Biochemist: The target is a DUF2288 domain-containing protein from Cyanophyceae, possibly just one domain of it: MSQDLKQELTDMLAPADWAWISPHANRGAVVVVDPQLDLVEVGMAIATDNTAAVNHWIAEALITKPSPLQLEVWDQAAKKQFQSLIVQPFVLVQEAPVHEN

The starting binder is an antibody Fv: VH: QVQLVQSGAEVKKPGSSVKVSCKASGGTLSNYRVSWVRQAPGQGLEWMGGIKPIYGVTNYAQKFQGRVTITADESTSTAYMELSSLRSEDTAVYYCARQKPYYWLFPDDDPDGEEIWGQGTTVTVSS VL: QSALTQPASVSASPGQSITISCTGTSSDGGNLNYVSWYQQHPGKAPKLLIFDVSKRPSGVSHRFSGSKSGNTASLTISGLQAEDEADYYCASDLGNLKFVFGTGTKVTVL

Here is the predicted structure of the unmutated complex.
């Protein structure tokens, strides 16, 4: 059961630009996931009602709603890329993995 | 306005099974936890198990593991609880409830914590 | 899996305040992080009074308040009224869809 769902979520990972994500943010459905977390593992915790893990991440600000500043910045960058995962009713989004500057 | 309407009262013999339905009208069950809770005459509330219908994820109280099966049909917005190998001590009122997971409510989201309960289904097990 | 322990009964006169305790069986107190409280009148389904330790659903009187200290959660009913005579249950969300109720407390208004 959990292994089948994990594979389904993994197969549903998709890149998305902000233009696609923005309407979901307007309806309050976007969850921003810190790059240090595995997006599928966060999706699994939400799907299986793992309240301890989810609430821990919320308390540590590792998953959040988009801030007003983030929305302002992203609204001016419609092609900004995210990794996305739909876990109804939420759309989980994660900025691309950290890179070396 | 969402309501949960349960199937009618049942009288069963020991050793048989019962399947109780719980239909949401005016709403959906998909993204919620649907819990089944029973209450024997003069006794407290007892959680039996739950399902998250959108993913088909279930979990059961240890006491009922192996005898209870909880399912959902999203096309009809209906959850079901089936209890097998009935005994006289299974005589109780059985409730369904649509519950929000606590993490569902980020601090600045909907603070209501609204929870919807069915009217209860009386199951009597007698020889 | 373990029941949450409540006193069997509590009574007080109209206008007084009462407190109902709810003690978890886990020594680490973890199973009380997401405590809720329910009121049940005879012949009726339970009604949610308090969730997430201390939050009230819309429409629930401010006379009901919840708190938690260590491994014990508490429901306080202030300004006791006749309609508060009912059974009260604490409950805890254990995660992974699991949920558990307390043993129940009968409140009698004298």
């Amino acid at each position: 059961m959990s292994q089948d769902l994990k594979q389904e979520l993994t197969d549903m990972l998709a890149p998305a630009d902000w233009a696609w994500i923005s309407p979901h943010a307007n309806r309050g459905a976007v969850v921003v996931v810190d790059p240090q977390l595995d997006l599928v593992e966060v999706g699994m915790a939400i799907a299986t009602d793992n309240t301890a893990a989810v609430n821990h991440w919320i308390a540590e600000a590792l998953i959040t709603k988009p801030s007003p500043l983030q929305l302002e910045v992203w609204d001016q960058a419609a092609k900004k890329q995210f990794q996305s995962l739909i876990v109804q009713p939420f759309v989980l989004v994660q900025e691309a993995p950290v890179h070396e500057n | 306005q969402v309501q949960l309407v349960q199937s009618g009262a049942e009288v069963k013999k020991p050793g048989s099974s019962v399947k109780v339905s719980c239909k949401a009208s005016g709403g959906t069950l998909s993204n919620y936890r649907v819990s089944w809770v029973r209450q024997a005459p003069g006794q407290g509330l007892e959680w039996m198990g739950g399902i998250k219908p959108i993913y088909g994820v279930t979990n059961y109280a240890q006491k009922f593991q192996g005898r209870v099966t909880i399912t959902a049909d999203e096309s009809t917005s209906t959850a079901y609880m089936e209890l097998s190998s009935l005994r006289s001590e299974d005589t109780a009122v059985y409730y369904c409830a649509r519950q929000k997971p606590y993490y569902w409510l980020f601090p600045d989201d909907d603070p209501d914590g609204e929870e919807i309960w069915g009217q209860g289904t009386t199951v009597t097990v007698s020889s | 899996q373990s029941a949450l322990t409540q006193p069997a009964s509590v009574s007080a006169s109209p206008g007084q305040s009462i407190t109902i305790s709810c003690t978890g069986t886990s020594s680490d107190g973890g199973n009380l992080n997401y405590v809720s409280w329910y009121q049940q009148h005879p012949g009726k389904a339970p009604k949610l009074l308090i969730f997430d330790v201390s939050k009230r659903p819309s429409g629930v009187s401010h006379r009901f308040s919840g708190s938690k200290s260590g491994n014990t959660a508490s429901l306080t009913i202030s300004g006791l009224q006749a309609e508060d005579e009912a059974d009260y249950y604490c409950a805890s969300d254990l995660g992974n869809l699991k949920f558990v109720f307390g043993t129940g407390t009968k409140v009698t208004v004298l």

Where does it sit?

Structural biologist: Every structure and every effect on binding here is computed, not measured. H: and L: mark the binder's heavy and light chains, numbered sequentially, and target residues have no prefix. The site runs through helix and loop from A45 to I58, and includes L5, V31, I63 to K65, and I86 to F90. CDR-H2 lies around I46 and Q88, CDR-H3 reaches from D49 to K65, and the light chain meets D49 and N55.

Biochemist: Call the best design so far the reference. What do H:L105F and L:N96P do to it?

Structural biologist: They make a better predicted binder, which becomes the reference. L:N96 has a backbone hydrogen bond with D49, whereas proline rests against T48 and N50. Nearby, L:D93 gains a hydrogen bond to T51, and L:L97 a backbone one with T48, so proline may be shaping the loop. H:F105 only grazes N55 and I58, where leucine has no stable contact. Neither mutation can be credited alone.

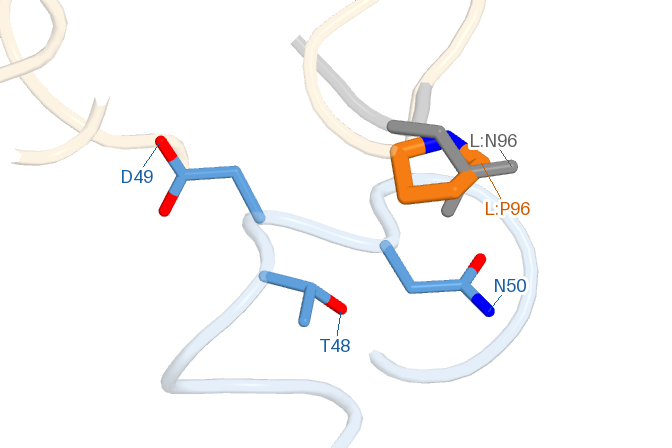
L:N96P beside T48, D49 and N50, with the old side chain gray, the new one orange and target residues blue. Each close-up shows one of several predicted models, with close polar atoms joined by dashes; the description keeps to bonds found in a majority of the models.

Biochemist: What about H:K52Q, H:Y55F and H:Y102H?

Structural biologist: That mutant ranks far lower and has no reliable placement. In the reference, H:K52 bonds to the I46 backbone and forms a salt bridge with D49. H:Y55 lies against L5, A47 and V87 and bonds to the Q88 backbone, while H:Y102 touches T51. Removing the charge and the hydroxyls plausibly costs polar anchors.

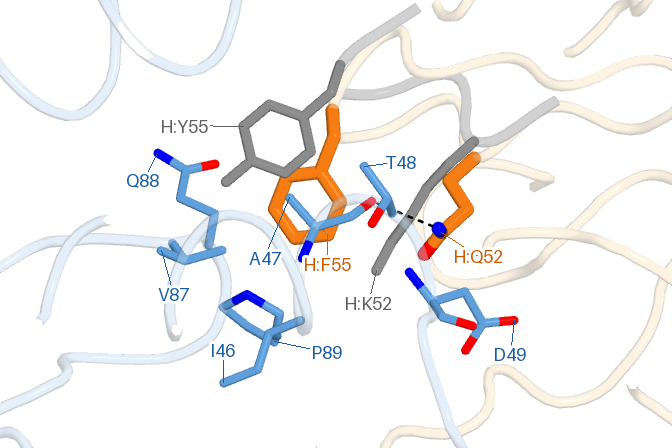
H:Y55F and H:K52Q near I46, D49, V87 and Q88.

Biochemist: And H:P101L with L:L97D?

Structural biologist: Predicted binding is about the same, so the reference stays. H:P101 brushes D49, and leucine adds only glancing contact with Q88 and P89. L:D97 loses the backbone bond to T48, which seems dispensable here.

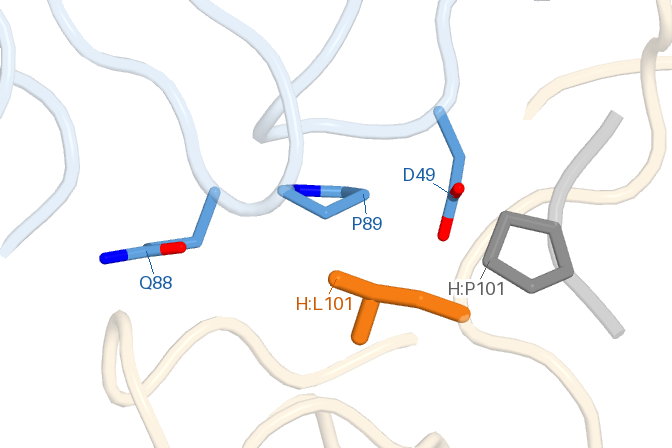
H:P101L with D49, Q88 and P89.

Biochemist: How do H:K52E, H:Y55F and H:Y103L fare?

Structural biologist: The mutant is much less likely to bind, by the model, and its position is uncertain. Glutamate would put negative charge where lysine pairs with D49. Phenylalanine again lacks the hydroxyl that probably bonds to Q88, and leucine replaces a ring resting on F90. Any of these could contribute.

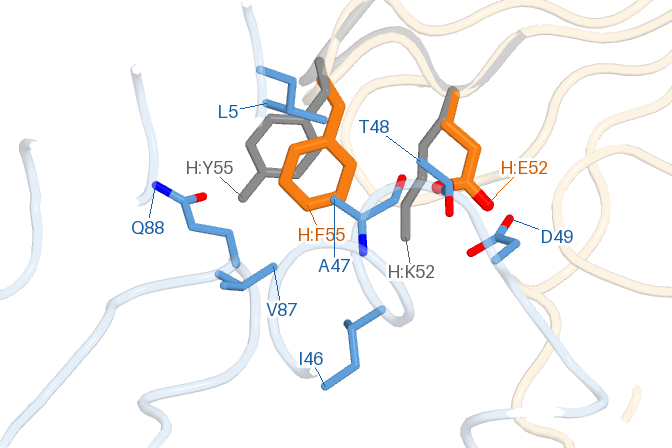
H:Y55F and H:K52E, overlaid on the reference pose, near L5, I46, D49 and Q88.

Biochemist: What comes of H:I54Y, H:T58L and H:F105T?

Structural biologist: Predicted binding is weaker. H:Y54 meets Q88 as isoleucine does, H:T105 skims N55 and I58 like phenylalanine, and H:L58 loses only a faint touch on M1. The contacts don't explain the drop.

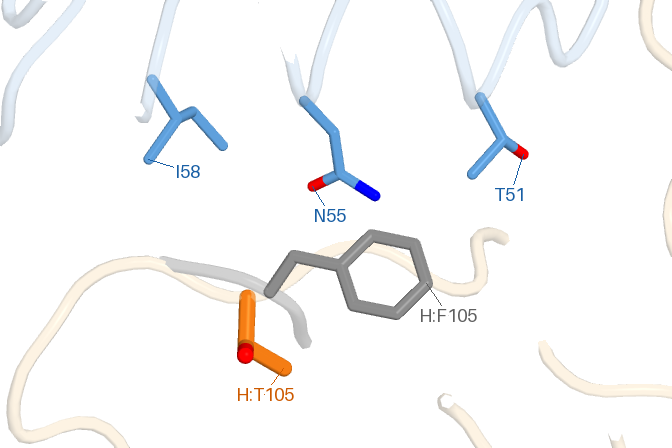
H:F105T with T51, N55 and I58.

Biochemist: Take H:Y102P and H:D109G.

Structural biologist: The pair is predicted to be harmless, but isn't carried forward. Proline keeps tyrosine's contact with T51, while glycine gives up a salt bridge to K65. H:Y103 gains a hydrogen bond to D49 and contact with T51, which may compensate.

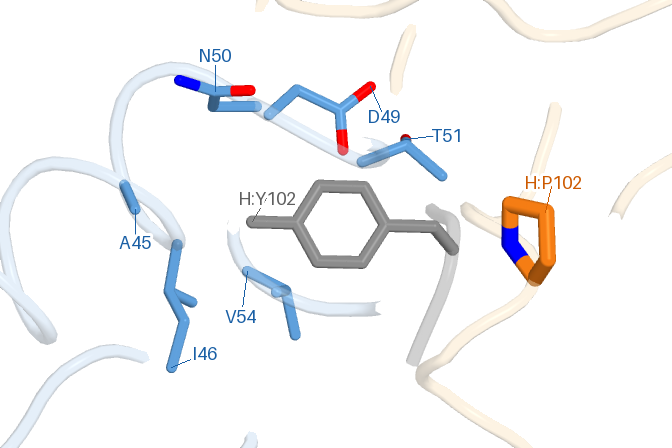
H:Y102P near D49, T51 and V54.

Biochemist: What about H:N31R and L:D93E?

Structural biologist: This is a far poorer predicted binder, with no trustworthy pose. In the reference, H:N31 sits against Q88 and L:D93 bonds to T51. Both replacements are longer, and either might fit badly, even though glutamate preserves the charge.

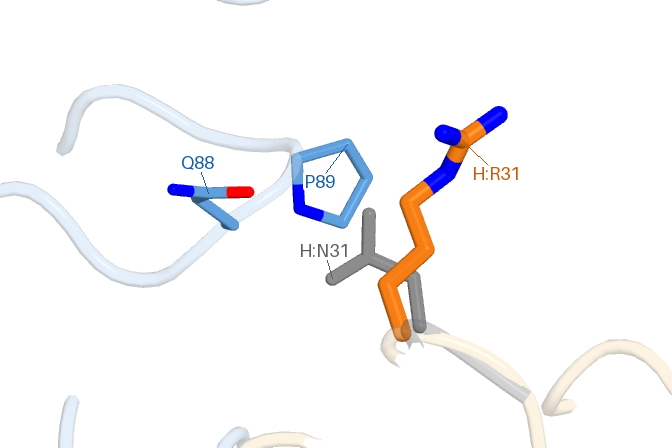
H:N31R beside Q88 and P89.

Biochemist: And H:W104R with H:P107I?

Structural biologist: It ranks higher and becomes the reference. Tryptophan has no lasting contact, but H:R104 lies against N55 and bonds to it through its own backbone. H:I107 loses proline's light touch on I58. H:F106 leaves V31, I58 and I63, and H:F105 now covers that hydrophobic patch, while H:R33 gains a bond to the D49 backbone. The benefit may come from the whole loop settling differently.

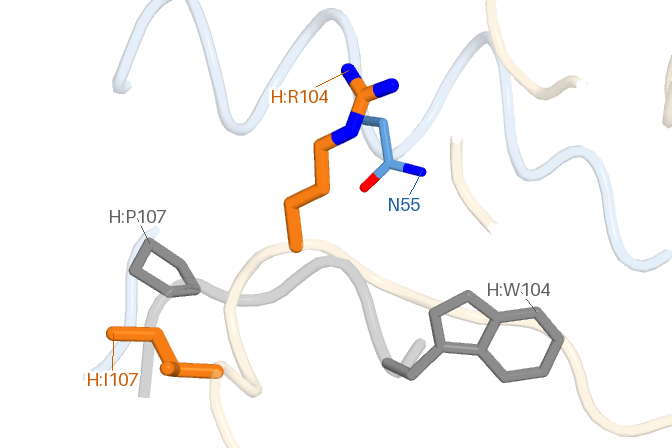
H:W104R and H:P107I with N55, the earlier binder overlaid on the mutant's pose.

Biochemist: How about H:Y103F, H:R104N, H:F106R and L:P96G?

Structural biologist: Predicted binding is much weaker. H:F103 keeps tyrosine's packing and adds I46, and H:N104 retains the backbone bond to N55. However, H:R106 exchanges packing against K65 and F90 for a backbone bond to K65, bringing positive charge near that lysine. L:G96 trades T48 and N50 for a backbone bond with D49, and the H:R33 and L:D93 hydrogen bonds disappear. Repulsion and a looser CDR-L3 are both plausible causes.

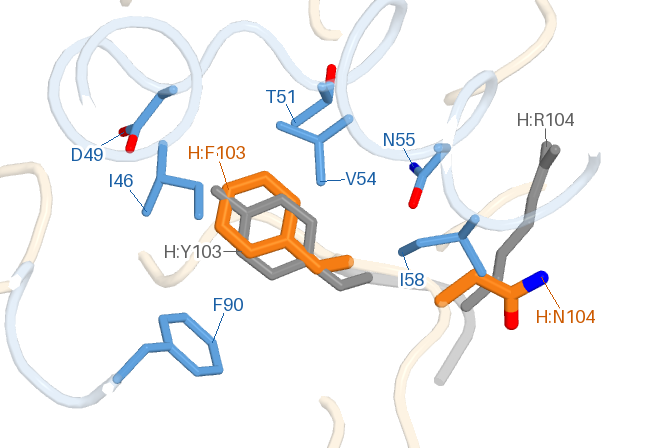
H:Y103F and H:R104N among I46, T51, V54, N55 and F90.

Biochemist: What do H:V57L and H:F105V do?

Structural biologist: Together they are predicted to be harmful. H:L57 keeps T48 and adds L5, but H:V105 loses the ring's contacts with V31, I58, I63, T64 and K65. Valine is probably too short to reach that patch. H:R33 also lets go of D49.

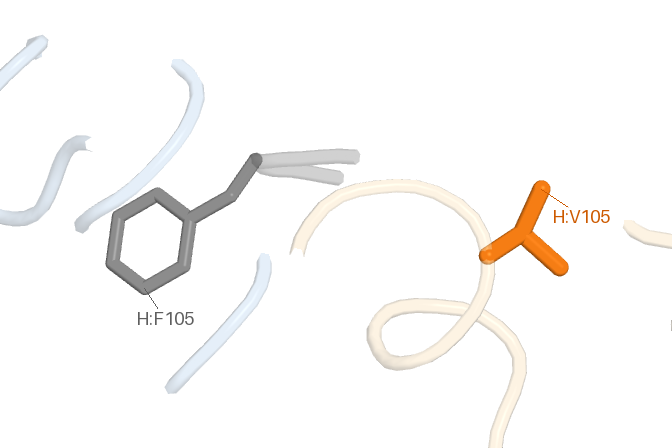
H:F105V, with the reference overlaid on the mutant's pose and no target residue close enough to draw.

Biochemist: And L:D93K, L:G95K and L:P96K?

Structural biologist: That mutant ranks far lower and can't be placed with confidence. It replaces the aspartate bonded to T51, a glycine skirting D49 and N50, and the proline against T48 and N50. Lysines might seem suited to acidic D49, but their bulk and mutual repulsion may disrupt the loop.

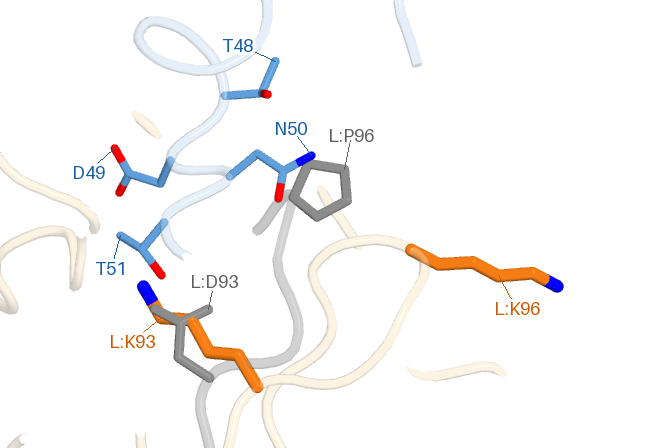
L:P96K and L:D93K, overlaid on the reference pose, beside T48, D49, N50 and T51.

Biochemist: What happens with H:F106E, H:D112E, H:E114I and L:F99E?

Structural biologist: Predicted binding is stronger, and all four enter the reference. H:F106 leans on K65 and F90, whereas glutamate forms a salt bridge with K65 and still touches F90. That charge pairing is an appealing explanation. The other positions have no steady contact before or after, though they could act indirectly.

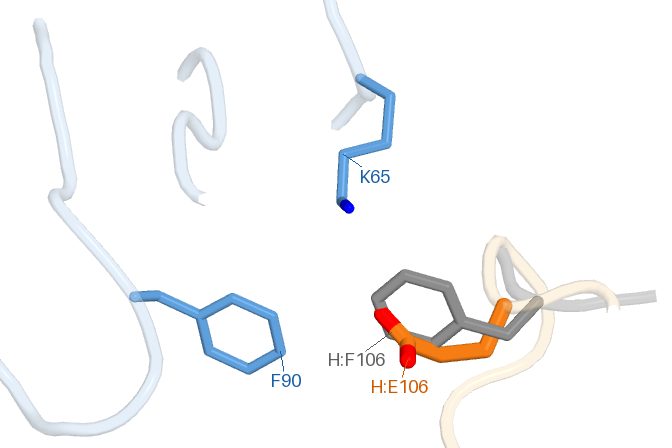
H:F106E with K65 and F90.

Biochemist: Consider H:R104G, H:F105L and L:P96G.

Structural biologist: They give a much poorer predicted binder. H:G104 loses the hydrogen bond to N55 and hardly reaches it. H:L105 keeps most of the patch but misses F90, and L:G96 swaps contact with N50 for a backbone bond with D49. The glycines may also leave both loops too flexible.

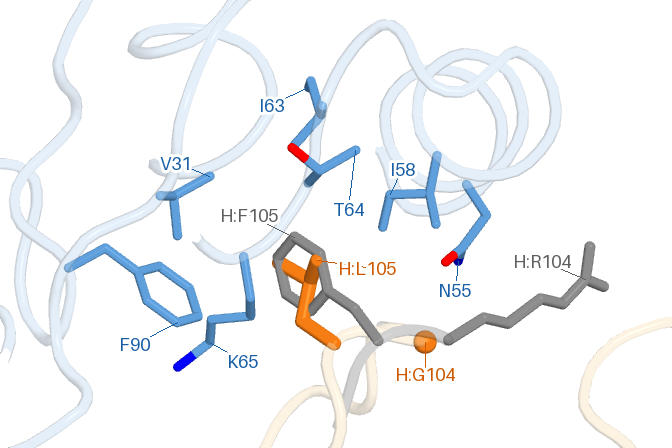
H:F105L and H:R104G near V31, N55, I58, K65 and F90.

Biochemist: What about H:Q99R and H:P111Y?

Structural biologist: The mutant ranks about level, and the reference stands. Neither position holds the target before or after. Contacts lost elsewhere, including H:E106 with F90 and L:Y34 with N55, carry no evident net cost.

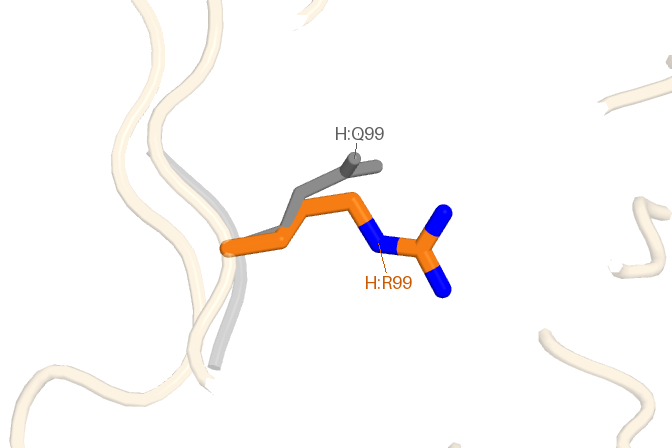
H:Q99R, with no target residue near enough to show.

Biochemist: And H:Q99R with H:I107P and L:K55I?

Structural biologist: This one is more likely to bind, by the model, and becomes the reference. H:R99 now just reaches T51, while the other positions stay off the target. H:Y103 gains a hydrogen bond to D49, L:N33 meets A52, and H:K52 shifts from D49 to the I46 backbone. Arginine brings no gain alongside H:P111Y, so the restored proline, L:K55I or the combination may be responsible.

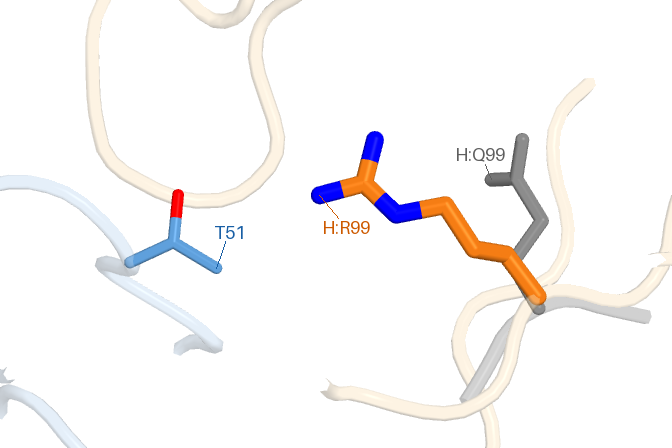
H:Q99R beside T51.

Biochemist: How do H:F105L and L:P96V compare?

Structural biologist: The mutant ranks lower. Leucine loses I63 and F90, and valine keeps N50 but not T48. The H:E106 salt bridge and the L:L97 backbone bond also go. Both rings may help position their neighbours.

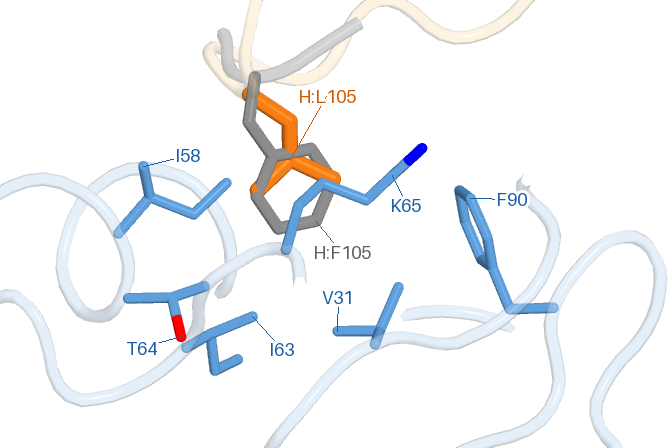
H:F105L among V31, I58, I63, T64, K65 and F90.

Biochemist: What of H:R33K, H:R104Y and L:P96H?

Structural biologist: Predicted binding is essentially unchanged, so they aren't kept. Lysine preserves the salt bridge to D49, though not the bond to its backbone. Tyrosine holds N55 as arginine does, which makes sense for a bond made by the main chain. Histidine keeps N50 and exchanges T48 for a backbone bond with D49.

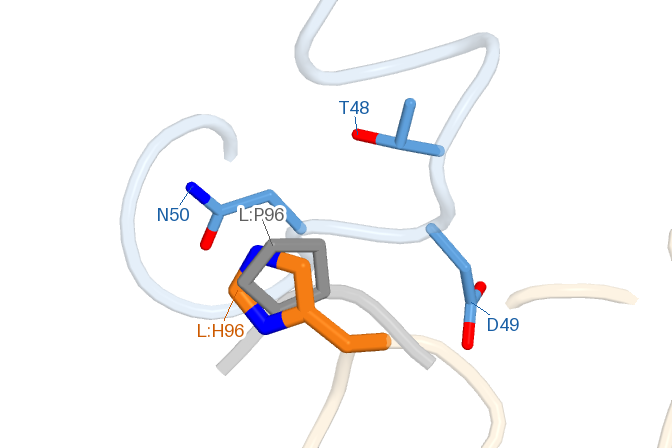
L:P96H beside T48, D49 and N50.

Biochemist: And H:N59M with H:Y103S?

Structural biologist: That pair is predicted to be harmful. Neither H:N59 nor its replacement has a steady contact. Serine loses tyrosine's hydrogen bond to D49 and its packing against T51, V54 and F90, probably for lack of reach. The H:R104 bond to N55 and the H:E106 salt bridge vanish too.

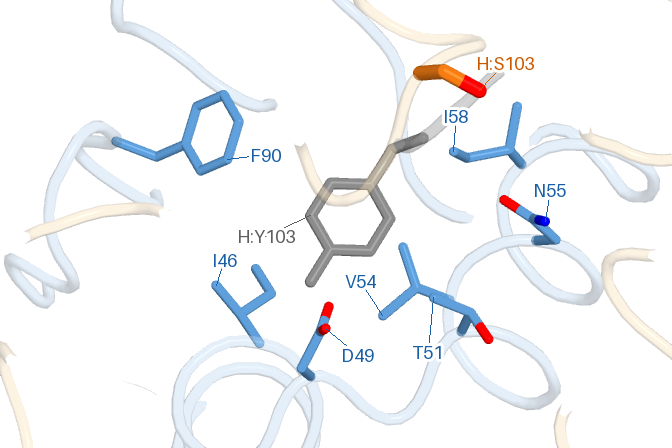
H:Y103S near D49, T51, V54 and F90.

Biochemist: Which design is best overall?

Structural biologist: The current reference, which ranks far higher than the start and has a confidently predicted interface. It carries H:Q99R, H:W104R, H:L105F, H:F106E, H:D112E, H:E114I, L:K55I, L:N96P and L:F99E. Its sequence is: VH: QVQLVQSGAEVKKPGSSVKVSCKASGGTLSNYRVSWVRQAPGQGLEWMGGIKPIYGVTNYAQKFQGRVTITADESTSTAYMELSSLRSEDTAVYYCARRKPYYRFEPDDDPEGIEIWGQGTTVTVSS VL: QSALTQPASVSASPGQSITISCTGTSSDGGNLNYVSWYQQHPGKAPKLLIFDVSIRPSGVSHRFSGSKSGNTASLTISGLQAEDEADYYCASDLGPLKEVFGTGTKVTVL

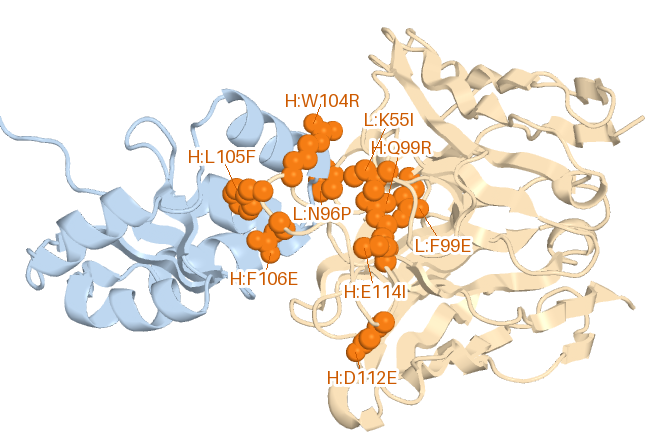
The whole final complex, with the target pale blue, the binder pale orange and side chains that differ from the start as orange spheres.

Biochemist: So what does this target want from a binder?

Structural biologist: The mutations come in groups, so individual preferences are inferences. In CDR-H3, the predictions favor tyrosine at H:103 against T51, V54 and F90, phenylalanine at H:105 over V31, I58 and I63, and glutamate at H:106 facing K65. At H:104, either arginine or tyrosine can lie along N55 while the backbone bonds to it.

Around D49, they favor positive side chains at H:33 and H:52, with tyrosine at H:55 reaching the Q88 backbone. In the light chain, they favor aspartate at L:93 for T51 and proline at L:96 against T48 and N50, with histidine tolerated there.

The changes to avoid are those that accompany weaker predicted binding: smaller side chains at H:103 or H:105, glycine at H:104 or L:96, arginine facing K65, clustered lysines in CDR-L3, and loss of the H:K52 positive charge together with the H:Y55 hydroxyl.